The target is a bacterial ASCH domain-containing protein, or possibly one domain of it. Its site is a patch of strands and neighboring loops that mixes nonpolar and charged side chains. The binder is a nanobody, numbered sequentially along its chain rather than by an antibody scheme.

Target: MNHLVFLEPRAMELEKILSGVKTMIAKEFDPARSNGHSVRPGDRLYFLRNKDECDLRVKATVVRVVPLINCLNEDLSQTLKEMQPKLQLTEEQFDFWSTTKQVLLVEFVSAQKITPIHVASNKITDRSDWIAFEDFSLITE

Starting binder: DVQLQESGGGLVQAGGSLRLSCAASGSILDFLIMGWWRQAPGKEREFVARIDDKGRIGLADSVKGRFTISIDSAENTLALQMNRLKPEDTAVYYCFAYNYNSYWGQGTQVTVSS

This is the structural model for those sequences.
Amino acid sequence: MNHLVFLEPRAMELEKILSGVKTMIAKEFDPARSNGHSVRPGDRLYFLRNKDECDLRVKATVVRVVPLINCLNEDLSQTLKEMQPKLQLTEEQFDFWSTTKQVLLVEFVSAQKITPIHVASNKITDRSDWIAFEDFSLITE
Amino acid sequence: DVQLQESGGGLVQAGGSLRLSCAASGSILDFLIMGWWRQAPGKEREFVARIDDKGRIGLADSVKGRFTISIDSAENTLALQMNRLKPEDTAVYYCFAYNYNSYWGQGTQVTVSS
């Protein structure tokens, strides 16, 4: 399974990923939504700088998923602190995720630049920061 | 491909106890998280309890000290022991499991009369 992941440019996330210091990203998890497109080890991540970017620039491979489902604020904050060396969250990001009830922490390896692949914005109907897809023809012109 | 089936619901007087069980079609030890949610009439589904693959347990504040979640690996079931039940515990109780996919049971009705 492949995933489009829209990054936060003010946090310099793409740069942190390419440099190798950031190897983990947080994702909201909705347990009420059952689908076959949940992220798992071996899946491919394709990063975009932000929602306005139409080109896939970086790929990586998922190696671990840490589910944090309905953690109390203390437990979630402690886990985020422990994972900060990989997450590289800003203070604003940390505050946001530490109050989120359902989170997946997704660890990846082999982040590398790719020849940009253009995403057709009219084929992306979901406003989520994280979009699963099986085939590039579904997202390209 | 994974099916979850709850059992053990029913009618009980306030102060009583019930034990819910959730059977899985595959090995229950393969899930990263299992848990229980409940939904009262006219309300949103709410978290009750979870247990992860390292045995770490989380409980909603409203059930702490009264409910216990456990895994019975010999019977391949998830259990929820509910003690000192209150009328506000009345709801449909759903089993939940996660192993990169989310699975829900059909639910079992728990009714607590005053």

All structures and changes in binding here are computed, and none is measured. Each trial is compared with the working design, the best so far.

Trial 1. What does arginine in place of the binder's Tyr98 do?

Prediction: The swap greatly diminishes binding. In CDR3, Tyr98 lies against the target's Phe29 and Pro67, and a charged chain probably suits that nonpolar surface poorly. The variant has no reliable pose.

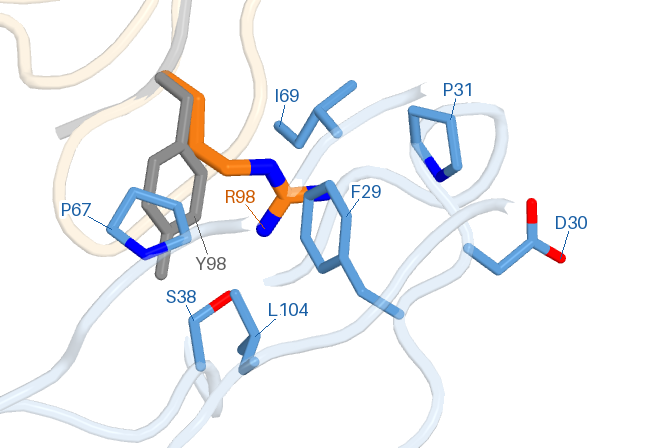
Arginine in place of Tyr98, overlaid on the earlier pose, with the old side chain gray, the new one orange and target residues, including Phe29 and Pro67, blue. The close-ups each come from a single predicted structure, whose polar contacts are dashed; the discussion ignores those that don't recur across predictions.

Trial 2. What about phenylalanine in place of Arg50, in CDR2?

Prediction: This variant comes out far behind. Arginine touches the target's Ile69 and hydrogen-bonds to its backbone. Phenylalanine touches Ile69 and Cys71 but cannot make that bond, suggesting that nonpolar contact alone is insufficient here.

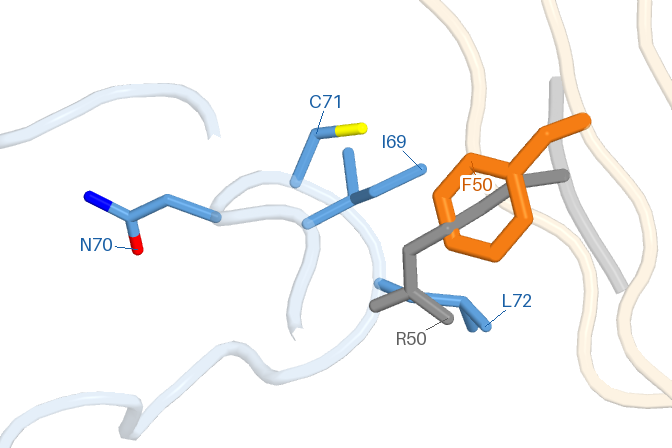
Phenylalanine in place of Arg50, near the target's Ile69 and Cys71.

Trial 3. How do threonine in place of Ile33, phenylalanine in place of Tyr100 and isoleucine in place of Ser102 fare together?

Prediction: Binding stays about the same, and the working design stands. Threonine keeps the target's Ile69 but loses Pro67, while isoleucine settles against Phe29. Phenylalanine preserves the packing with the target's Arg40, Pro41 and Val65, though a backbone hydrogen bond to Ser38 disappears.

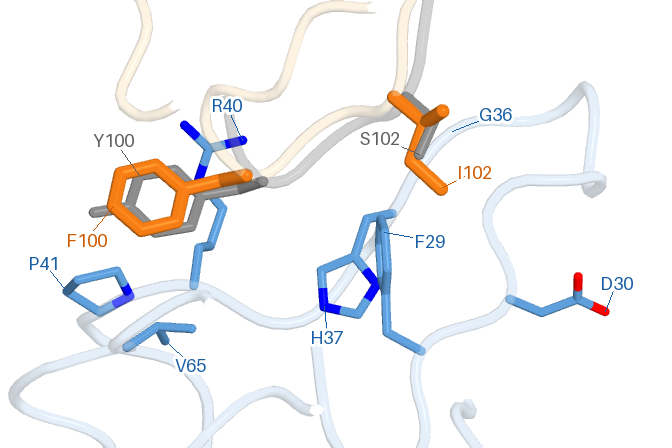
Phenylalanine in place of Tyr100 and isoleucine in place of Ser102, with the target's Phe29, Arg40, Pro41 and Val65.

Trial 4. What follows from tryptophan in place of Phe96, glutamine in place of Tyr100 and leucine in place of Ser102?

Prediction: The complex is strongly destabilized, with no dependable pose. Phe96 normally meets the target's Phe29, Pro31 and Ile69. Removing the ring at binder position 100 may matter, but no swap is isolated.

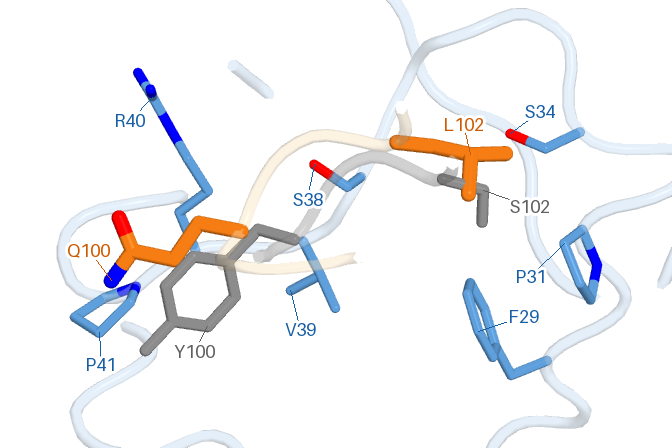
Glutamine in place of Tyr100 and leucine in place of Ser102, near the target's Phe29, Arg40 and Pro41.

Trial 5. What does tyrosine in place of Ile33, in CDR1, do?

Prediction: The nanobody is less likely to bind. Tyrosine keeps the target's Ile69 but loses Pro67. The binder's Arg50 also loses its hydrogen bond to Ile69, although Asn101 gains one to the target's Arg40. The ring may be too bulky here.

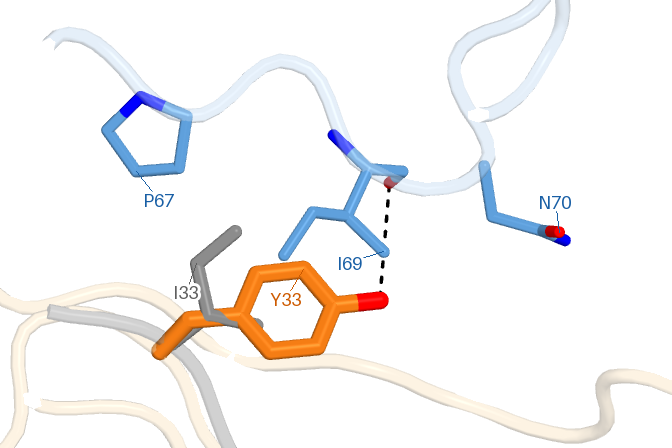
Tyrosine in place of Ile33, beside the target's Pro67 and Ile69.

Trial 6. What about tyrosine in place of Arg50, valine in place of Tyr100 and tryptophan in place of Ser102?

Prediction: Binding drops sharply. No credible pose emerges, so the cause is uncertain, but the set again puts a ring at binder position 50 and removes one at 100.

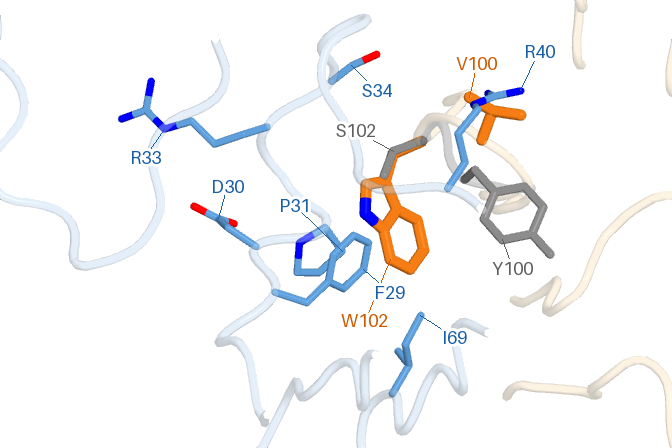
Valine in place of Tyr100 and tryptophan in place of Ser102, overlaid on the earlier pose near the target's Phe29, Pro31 and Arg40.

Trial 7. How does isoleucine in place of Tyr100 fare alone?

Prediction: It falls far behind, without a trustworthy pose. Isoleucine is nonpolar, so the target's Arg40, Pro41 and Val65 seem to favor something more specific: a broad, flat ring.

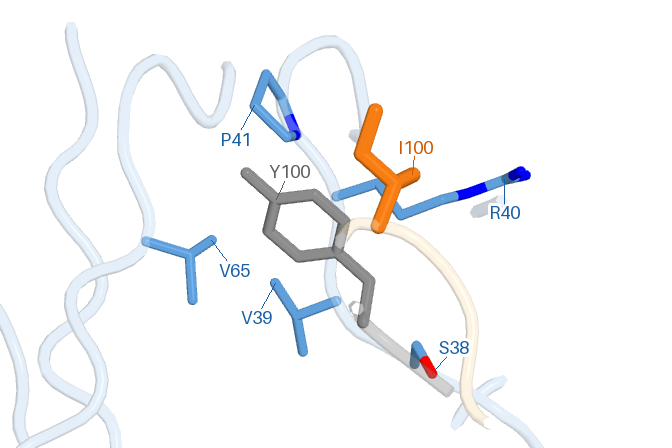
Isoleucine in place of Tyr100, with the target's Arg40, Pro41 and Val65.

Trial 8. What does glutamine in place of Asn99, in CDR3, do?

Prediction: The swap boosts binding and enters the working design. Asparagine only grazes the target's Arg40, and glutamine makes no lasting contact. Elsewhere, the binder's Asp61 gains the target's Leu72, while Phe96 loses Ile69. These contacts do not readily explain the gain.

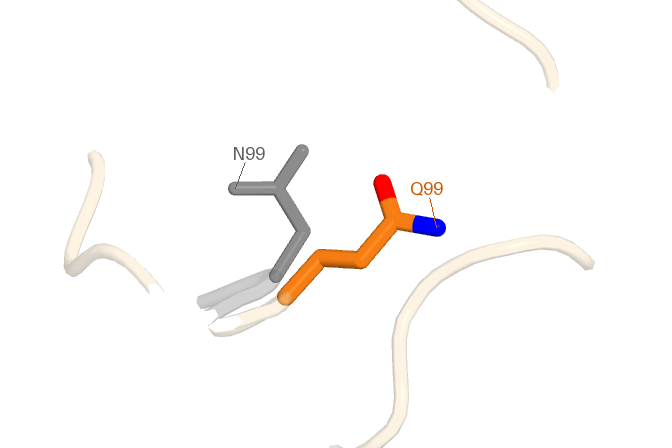
Glutamine in place of Asn99, with no target residue close enough to draw.

Trial 9. What follows from leucine in place of Ile33, isoleucine in place of Arg56 and valine in place of Phe96?

Prediction: This variant is much less likely to bind. Leucine retains the target's Pro67 and Ile69, and neither residue at binder position 56 makes steady contact. The smaller valine loses phenylalanine's contact with the target's Pro31, a plausible but unproven cause.

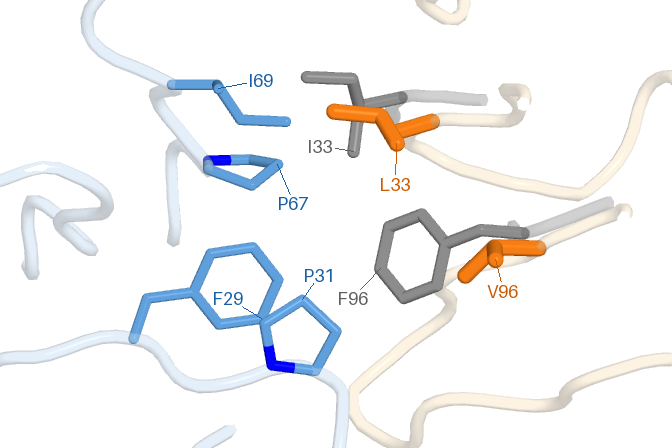
Leucine in place of Ile33 and valine in place of Phe96, with the target's Phe29, Pro31, Pro67 and Ile69.

Trial 10. How about lysine in place of Arg50, threonine in place of Leu59 and asparagine in place of Ser102?

Prediction: Together they stabilize the complex, and all three are carried forward. Lysine still touches the target's Ile69, trading the hydrogen bond for a salt bridge with Glu74, though the binder's Asp52 now sits near that like charge. Where leucine only brushed the target's Cys71, threonine bonds backbone to backbone with Leu72 and hydrogen-bonds to Asn73.

Asparagine keeps serine's contact with the target's Pro31 and adds hydrogen bonds to the backbone of Asp30, Pro31 and Arg33, while its own backbone bonds to Asn35. Any of these polar pairings could contribute.

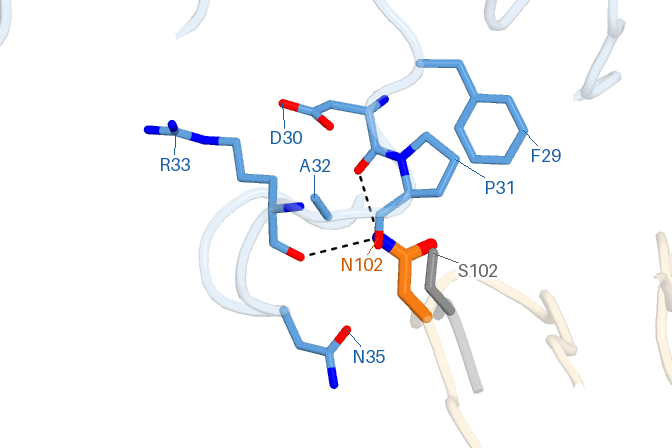
Asparagine in place of Ser102, beside the target's Asp30, Pro31, Arg33 and Asn35.

Trial 11. What do glutamine in place of Tyr98, asparagine in place of Tyr100 and serine in place of Asn101 do?

Prediction: They diminish binding severely and leave no reliable pose. The swaps remove the rings covering the target's Phe29, Pro67 and Leu104 and its Arg40, Pro41 and Val65, along with the asparagine that bonds to Ser38 and Arg40. Earlier single swaps make the missing rings the likeliest cause.

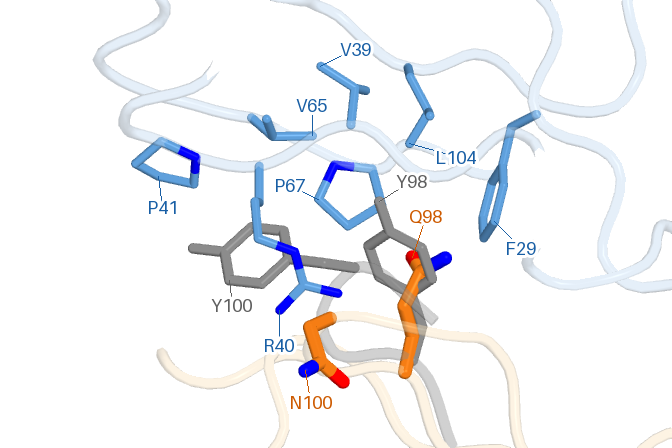
Asparagine in place of Tyr100 and glutamine in place of Tyr98, overlaid on the earlier pose with the target's Phe29, Arg40, Pro41 and Pro67.

Trial 12. What about threonine in place of Ile57, in CDR2?

Prediction: The variant comes out about level and is not kept. Both side chains only skim the target's Asn73, which may be why the swap matters little.

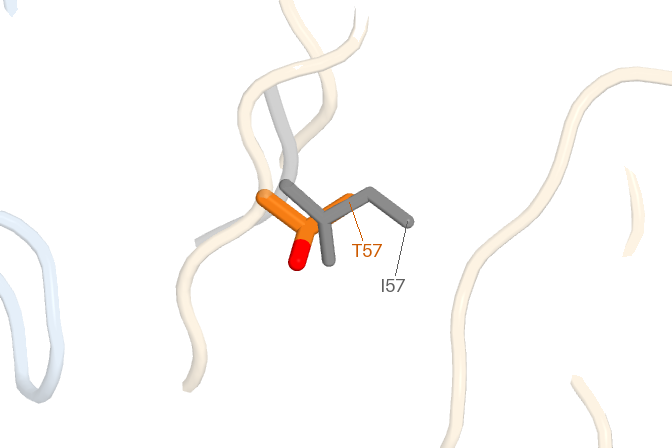
Threonine in place of Ile57, with no target residue near enough to show.

Trial 13. How do arginine in place of Gly55, methionine in place of Ile57 and tryptophan in place of Phe96 fare?

Prediction: The trio comes out ahead and joins the working design. Tryptophan keeps the target's Phe29 and Pro31 and also reaches Ile69, plausibly filling the nonpolar patch better. Arginine makes no steady contact, and methionine lightly touches the target's Leu72, Asn73 and Glu74. The binder's Lys50 and Arg56 now rest against Glu74, while Asn102 loses some hydrogen bonds. Credit cannot go to one swap, particularly as the same tryptophan fared poorly with other partners in trial 4.

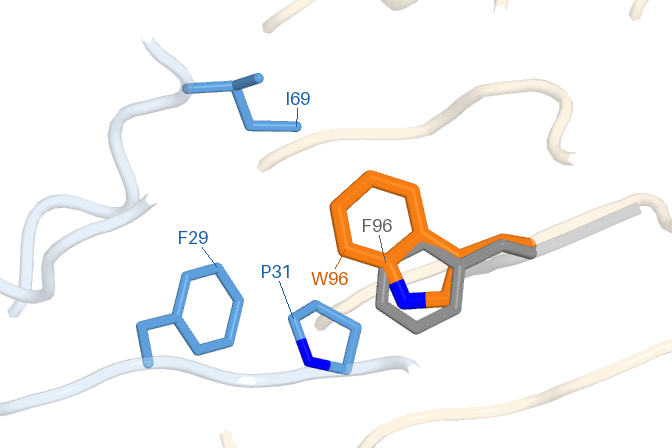
Tryptophan in place of Phe96, with the target's Phe29, Pro31 and Ile69.

Trial 14. What follows from phenylalanine in place of Leu32, tyrosine in place of Gly58 and phenylalanine in place of Asn101?

Prediction: The complex is greatly destabilized. The new rings at 58 and 101 gain contact, with the target's Cys71, Asn73 and Glu74 and with Ser38, respectively. However, binder position 32 loses the target's Pro67, and Lys50 loses its packing with Cys71 and Glu74. The added bulk may disturb the existing fit.

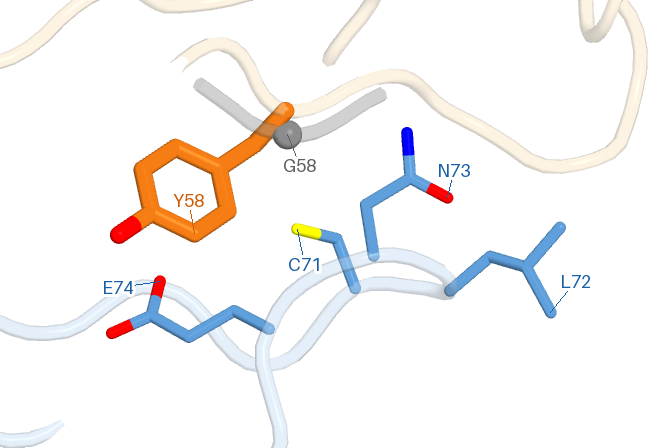
Tyrosine in place of Gly58, beside the target's Cys71, Leu72, Asn73 and Glu74.

Trial 15. What about phenylalanine in place of Ile33, lysine in place of Met57 and glutamine in place of Tyr100?

Prediction: Binding becomes far less likely, and no dependable pose forms. Adding a ring beside the target's Pro67 and Ile69 and removing the one against Arg40, Pro41 and Val65 both echo earlier setbacks, though their effects cannot be separated.

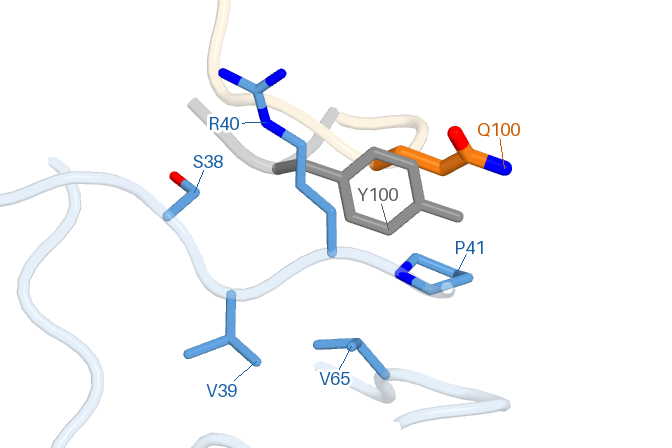
Glutamine in place of Tyr100, near the target's Arg40, Pro41 and Val65.

The best design overall comes from trial 13 and carries Lys50, Arg55, Met57, Thr59, Trp96, Gln99 and Asn102. It is predicted to bind far better than the start, with a confidently modelled interface.

Final binder: DVQLQESGGGLVQAGGSLRLSCAASGSILDFLIMGWWRQAPGKEREFVAKIDDKRRMGTADSVKGRFTISIDSAENTLALQMNRLKPEDTAVYYCWAYQYNNYWGQGTQVTVSS

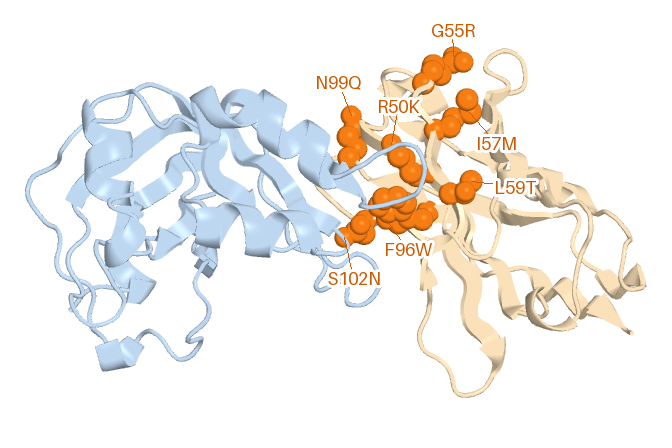
The final complex, with the target pale blue, the binder pale orange and side chains that differ from the start as orange spheres.

Against this target, the predictions favor aromatic side chains in CDR3: Trp96 over the target's Phe29, Pro31 and Ile69, Tyr98 over Phe29, Pro67 and Leu104, and a ring at 100 against Arg40, Pro41 and Val65. The binder's aliphatic Leu32 and Ile33 cover the target's Pro67, and framework Trp104 holds Pro31.

Around this core, the predictions favor a long, positive side chain at binder position 50, near the target's Ile69 and Glu74, and glutamine at 99, for unclear reasons. Small polar residues at 59 and 102 also belong to the favored combination. The predictions argue against removing the CDR3 rings or adding rings at 33 or 50, and, less certainly, against extra bulk at 32, 58 and 101.